Client: The target is a DUF3617 family protein from Hyphomicrobiales.

Target sequence: MMRRPLALLVLMAAPTLAQAAGGPLDGNYGNKEGCIYARTGDSSGADDFFLLTKEALTTSVAACEIKKIGKTHGDTTDVTFSCQAEGEDSGGDIAGKVIRTGKDAVKVTMGDGSSYGPYKRCK

Starting minibinder: QRRYPNVTLEDLREARAAVSEVRALRRANPRSPYPREALIALRRELYQLQVDYVSDRARERAA

Folding the sequences together gives this model.
């Protein structure tokens, strides 16, 4: 009889999604490629990439840190982003909004007029 | 899968330039399989570099 492989399961009842209840940043949101990346740490190299996490918003051409998660007003949460995008020397802080558009869907708008989504929650 | 330690802005700029250059080669030589395969590989690398860049910035801010 072999040893039990269940000793590998160190996943305790770690902070569940319930700890982030009430905000759209209670999980990861993205398109197909972004959600594959969130699950596996790799992507298929498609030309369309979007991933929103509690820490970052990453697209095919931009990498944005979430510097502050602000107040929530109904379905909308204020967020401060700091982005590095193609063709720019440095990023600066930019105000944005993460807007819940369904049970498991969000979109993002930014003060520069950029808009992303809607995107579904990653599984 | 490998993570890139200490991704710099120059690393991102170089990766983006590489994608742009190969995209142009694909446009110029649409029948060649090389630009397509190279573009896929470069995009995979760029996406990983971008995620790691943000993680490095977040880590530096927290320190």
């Amino acid at each position: 009889m072999m040893r039990r492989p269940l000793a590998l399961l160190v996943l305790m009842a770690a902070p569940t999604l319930a700890q982030a209840a009430g905000g759209p940043l209670d999980g990861n949101y993205g398109n197909k490629e972004g959600c594959i990346y969130a699950r596996t740490g790799d992507s298929s190299g498609a030309d369309d990439f979007f991933l929103l996490t509690k820490e970052a918003l990453t697209t095919s051409v931009a990498a944005c840190e979430i510097k502050k998660i602000g107040k929530t007003h109904g379905d909308t949460t204020d967020v401060t982003f700091s982005c590095q995008a193609e063709g720019e020397d440095s990023g600066g802080d930019i105000a944005g909004k993460v807007i819940r558009t369904g049970k498991d869907a969000v979109k993002v708008t930014m003060g520069d007029g950029s808009s992303y989504g809607p995107y579904k929650r990653c599984k | 899968q490998r993570r890139y330690p200490n991704v710099t802005l120059e690393d991102l700029r170089e990766a983006r330039a590489a994608v742009s250059e190969v995209r142009a080669l694909r446009r110029a030589n649409p029948r060649s399989p090389y630009p397509r395969e190279a573009l896929i590989a470069l995009r995979r690398e760029l996406y990983q570099l971008q995620v790691d860049y943000v993680s490095d910035r977040a880590r530096e801010r927290a320190a």

Consultant: All structures and binding outcomes here are computed, not measured.

Client: Does R16→F leave the binder's affinity intact?

Consultant: R16, on the binder's first helix, hydrogen-bonds to the backbone of target V61 and Q84 and rests against A85 and E86. With the replacement, predicted affinity actually rises. F16 gives up those bonds but covers target V61, A62, A85 and E86, suggesting that a ring suits this largely nonpolar patch. Binder S20 also gains a hydrogen bond, and R23 a salt bridge, to target E86. This becomes the template, the best design so far, on which trials build.

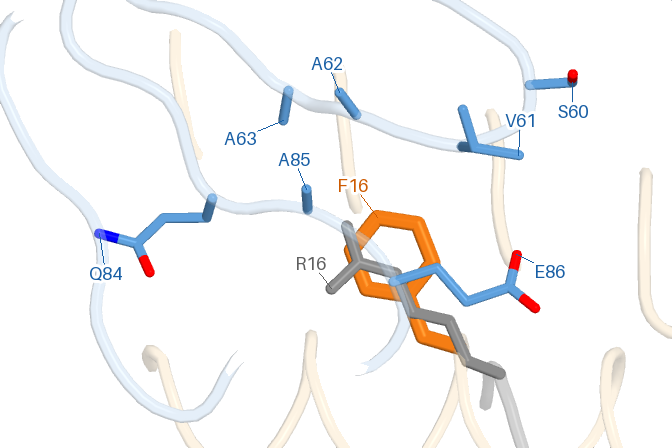
R16→F, with the old side chain gray, the new one orange, and target residues including V61, A62, A85 and E86 blue. Here and below, any dashes link polar atoms that lie close in one sampled model; the text counts only contacts that most of the models share.

Client: How does R23→L/R44→F/Y47→H/D52→Y alter the interaction?

Consultant: Binder R23 pairs with target E86. On the second helix, R44 pairs with target D42 and lies along S43 to G45, Y47 contacts target G45, A46, F49 and S60, and D52 grazes target Y37. The predicted interaction is greatly diminished, and no reliable bound arrangement emerges. Removing salt bridges to an acidic surface may contribute, but the blame cannot be divided.

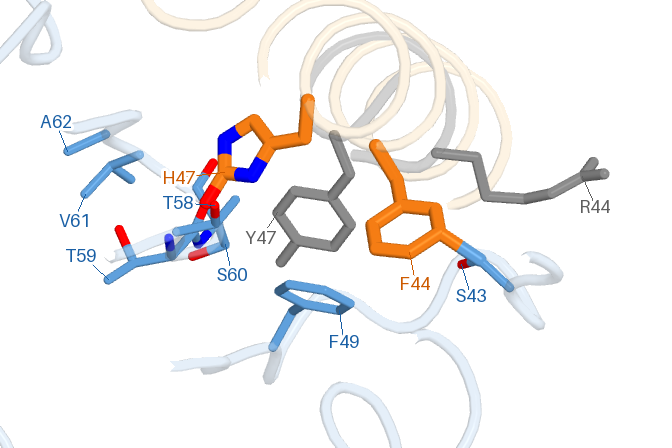
Y47→H and R44→F near target S43, F49 and S60.

Client: With Y47→S alone, would the binder hold on more firmly?

Consultant: Y47 sits against target G45, F49 and S60 and hydrogen-bonds to the A46 backbone. The modelled hold is far less firm, with no dependable placement. Serine keeps a hydroxyl but is probably too short to fill the space or reach that backbone.

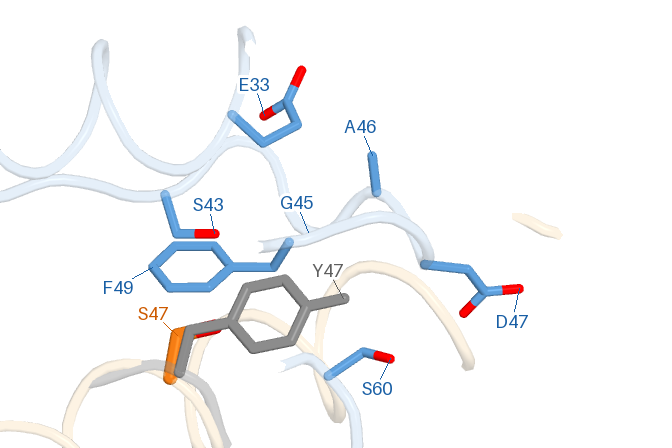
Y47→S near target G45, A46, F49 and S60.

Client: How would you describe the impact of Q1→T?

Consultant: Q1, at the binder's tip, only brushes target T40 and G41. The predicted impact is negligible. T1 still skims target G41, so this position seems peripheral, and the template keeps Q1.

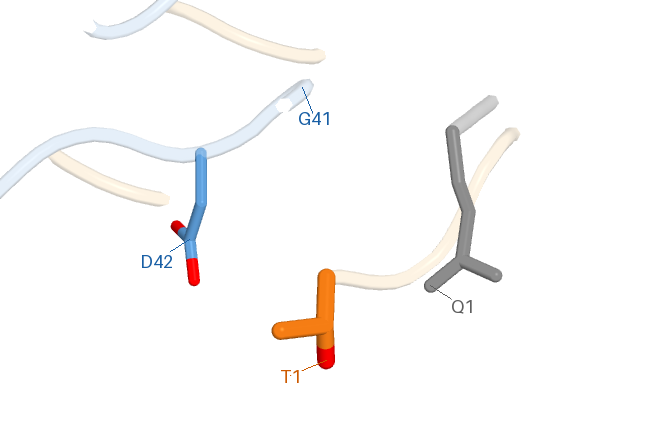
Q1→T near target G41 and D42, with the old binder laid onto the new pose.

Client: Is affinity preserved with R43→I?

Consultant: R43, on the second helix, leans on target G45 and D47. No, predicted affinity drops sharply. I43 touches the same residues, and binder R23 even gains a salt bridge to target D47, although binder Y47 loses touch with target G45. The contacts hardly explain so large a drop; perhaps a branched, nonpolar side chain is a poor neighbour for the acidic loop.

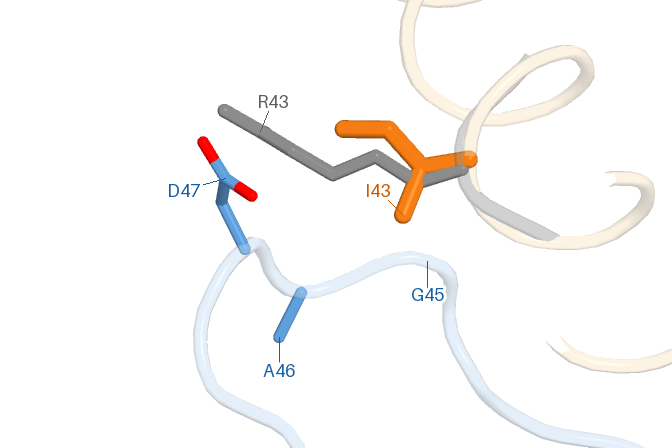
R43→I beside target G45, A46 and D47.

Client: What does R23→A do to the interaction?

Consultant: R23 reaches from the first helix to form a salt bridge with target E86. The computed interaction is much weaker, and the binder's position becomes uncertain. Alanine has neither the reach nor the charge, so this lone replacement suggests the bridge is an anchor.

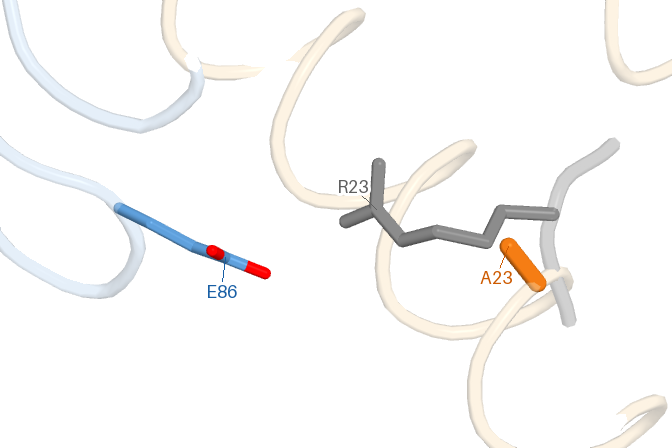
R23→A opposite target E86.

Client: Would F16→L give a firmer hold?

Consultant: F16 covers target V61, A62, A85 and E86. No, the expected hold is less firm. L16 loses target A62 while keeping the others. Leucine is also hydrophobic, so the ring's broad, flat shape probably matters.

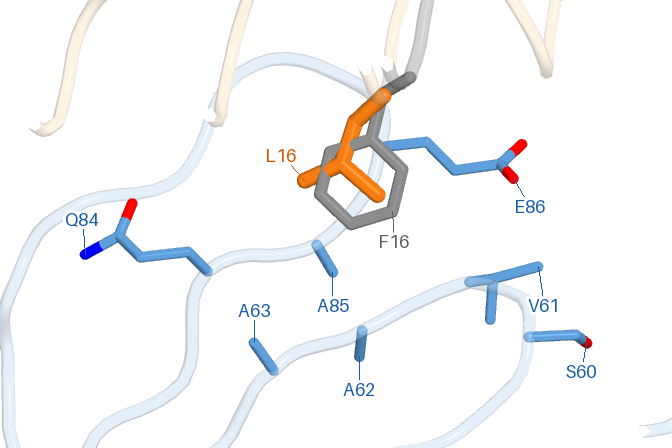
F16→L against target V61, A62, A85 and E86.

Client: What is the impact of L12→M/I40→V/Y47→F/V51→S?

Consultant: Binder L12 touches target Q84, I40 touches target G45, Y47 bonds to the target's A46 backbone beside F49, and V51 meets target Y37 and T58. The predicted impact is strongly negative, leaving no trustworthy complex to inspect. Losing the tyrosine hydroxyl or the valine's nonpolar surface could be responsible, but neither is isolated.

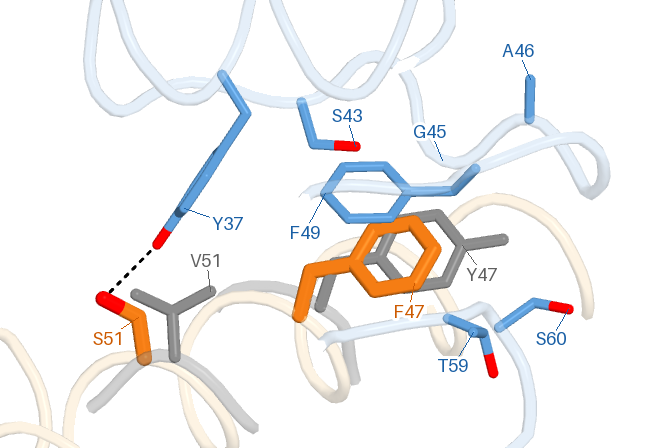
Y47→F and V51→S near target Y37, A46 and F49.

Client: Does F16→H/I40→T/V51→L/D52→M leave affinity intact?

Consultant: F16 occupies the patch around target V61, I40 meets target G45, V51 meets target Y37 and T58, and D52 scarcely reaches Y37. Yes, predicted affinity is about the same. H16 retains only target V61 and E86, T40 keeps target G45, L51 adds target F49, and M52 has no lasting contact. Losses and gains may cancel. The template is unchanged.

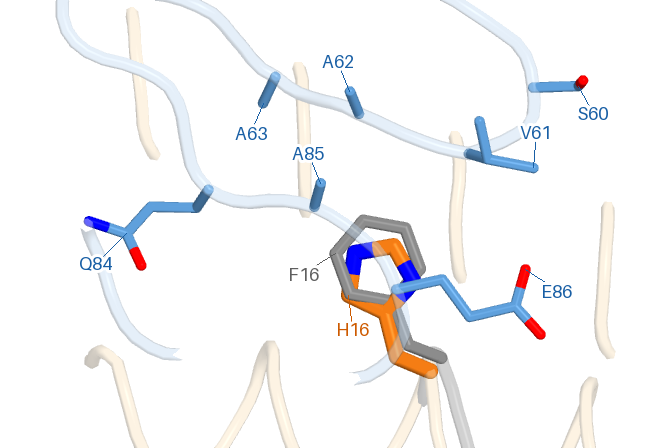
F16→H near target V61, A62, A85 and E86.

Client: How does L9→P/F16→R/R43→K/S55→R change the interaction?

Consultant: L9 rests on target Q84, F16 on the target's V61 patch, and R43 on target G45 and D47, while S55 has no steady partner. The modelled interaction is greatly diminished. P9 hardly reaches target Q84, R16 recovers its backbone bonds, K43 forms a salt bridge with target D47, and R55 stays free. Binder S20 and R23 lose their bonds to target E86. Undoing the earlier gain probably hurts, and proline may disturb the first helix.

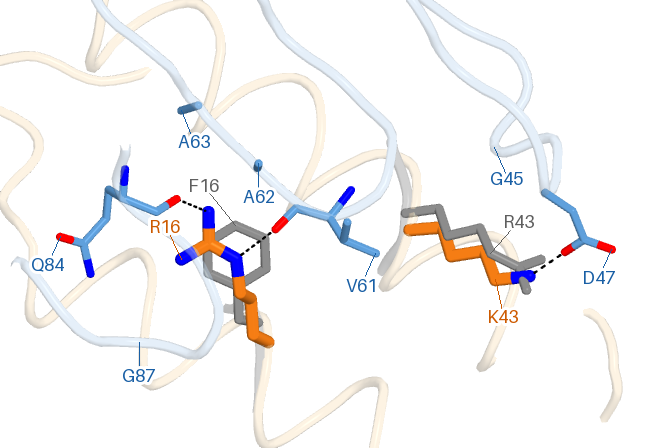
F16→R and R43→K near target G45, D47, V61 and Q84.

Client: Had the binder carried Q50→H, would it grip more firmly?

Consultant: Q50, on the second helix, touches target T58 and A63 and hydrogen-bonds to the backbone of T59 and A62. No, the predicted grip is far weaker. H50 bonds to target T58 and touches A63 and C64, but the backbone bonds disappear. Glutamine's flexible amide seems to fit them in a way the rigid ring cannot.

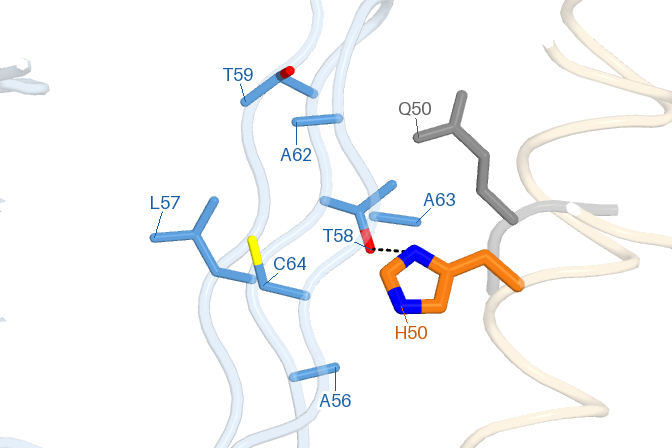
Q50→H among target T58, T59, A62 and A63.

Client: How would you rate the effect of V54→L?

Consultant: V54, a turn further along, lies against target A56, A63 and C64. The effect on predicted binding is positive. L54 keeps those contacts and adds target E65, although binder S20 loses its hydrogen bond to target E86. The longer nonpolar side chain probably covers these strands more fully. The template now carries F16 and L54.

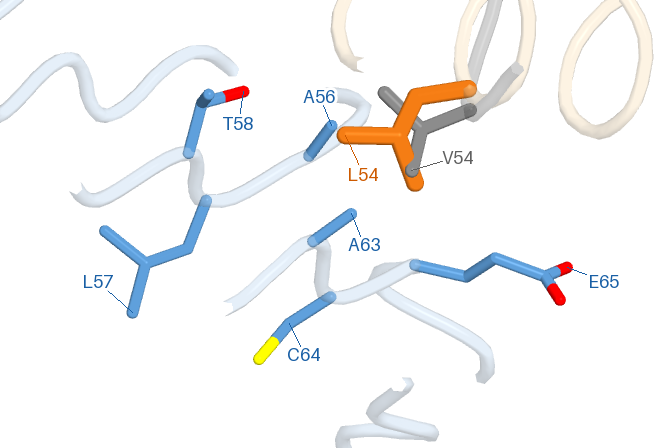
V54→L over target A56, A63, C64 and E65.

Client: Is affinity intact after L12→E?

Consultant: L12, on the first helix, presses against target Q84. No, computed affinity falls steeply, and the binder finds no convincing placement. Glutamate presumably sacrifices nonpolar packing while bringing negative charge toward an already acidic region.

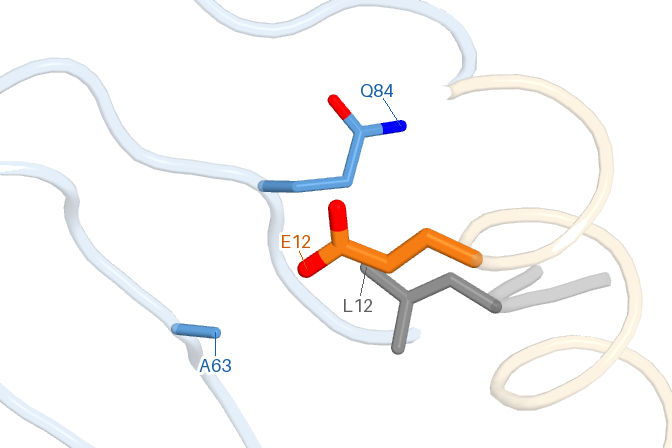
L12→E near target A63 and Q84.

Client: How does R43→E alter the interaction?

Consultant: R43 still lies against target G45 and D47. The predicted interaction is greatly diminished. E43 keeps only target D47, placing like charges together. That repulsion probably outweighs gains elsewhere, including the restored bond from binder S20 to target E86.

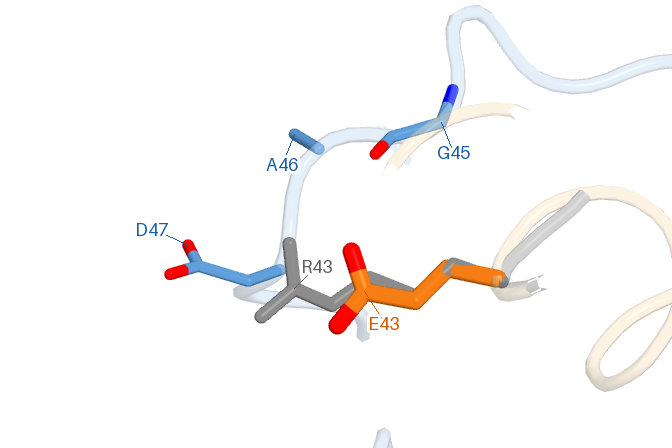
R43→E beside target G45, A46 and D47.

Client: Would the binder hold more firmly with F16→M/L46→I/Q48→R/A58→V?

Consultant: F16 covers the target's V61 patch, L46 grazes target S60, Q48 touches target Y37, and A58 touches target E55. No, the expected hold is much looser. M16 trades target V61 for Q84, I46 has no stable contact, and V58 keeps target E55. R48 adds bonds to target G41 and D42, while binder R44 loses packing against target S43 and G45, and binder R13 against target D89. The missing ring or competition between neighbouring arginines may be the cause.

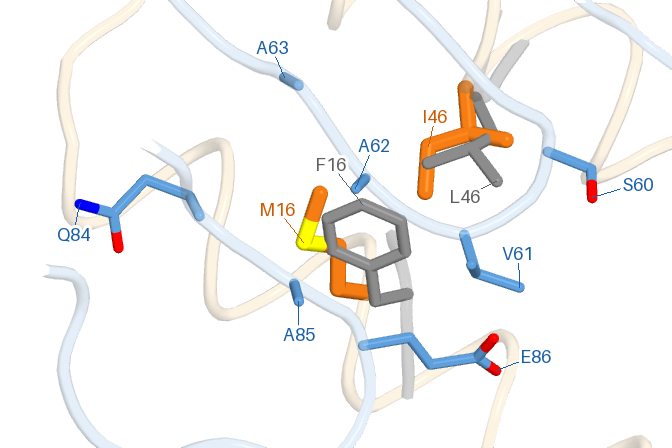
F16→M and L46→I near target S60, V61, Q84 and E86.

Client: What impact does N6→G/S32→G/R43→Q/V51→I have?

Consultant: N6 and S32 sit in binder loops without steady target contacts, R43 meets target G45 and D47, and V51 touches target Y37. The predicted impact is positive, and all four replacements enter the template. The glycines remain unengaged, Q43 hydrogen-bonds to target D47 and the G45 backbone, and I51 reaches target T58 as well as Y37. Binder R26 gains a salt bridge to target D47, S20 bonds to target E86 again, and R23 bonds to the target's S60 backbone. Better hydrogen bonding and fuller packing are plausible reasons, though no single replacement can take the credit.

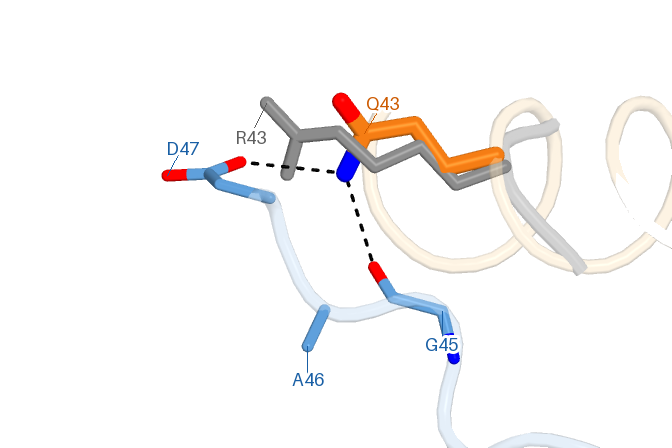
R43→Q beside target G45, A46 and D47.

Client: Which design is best overall?

Consultant: That template, carrying N6→G/R16→F/S32→G/R43→Q/V51→I/V54→L. It is predicted to bind far better than the start, with a confidently modelled interface.

Final sequence: QRRYPGVTLEDLREAFAAVSEVRALRRANPRGPYPREALIALQRELYQLQIDYLSDRARERAA

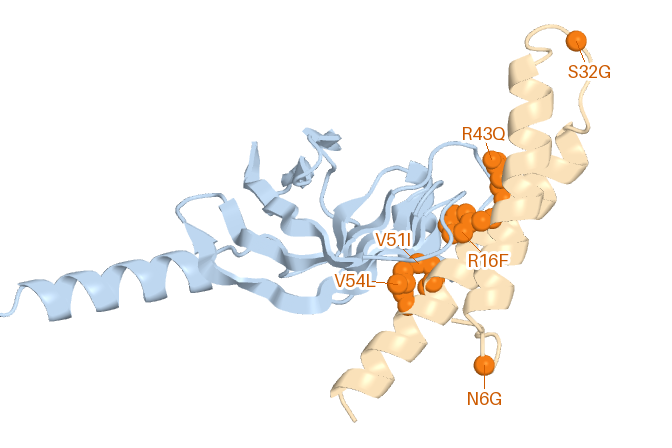
The final complex, with the target pale blue, the binder pale orange, and side chains that differ from the start as orange spheres.

Client: So what does this target want from a binder?

Consultant: The predictions favor two helices offering close packing and backbone hydrogen bonds, bordered by positive charge. On the first, that means leucine at 12 against target Q84, an aromatic ring at 16 over target V61 and A62, and arginine at 23 for target E86.

On the second, they favor a hydrogen-bond donor such as glutamine at 43, tyrosine at 47 beside target F49, and glutamine at 50 for the backbone of target T59 and A62. Nonpolar side chains suit 51 and 54, with leucine preferred over valine at 54. Binder R26, R44, R57 and R61 pair with target acids, though none is tested alone.

They disfavor glutamate at 12 or 43, isoleucine at 43, leucine or arginine at 16, histidine at 50, and small side chains at 23 or 47.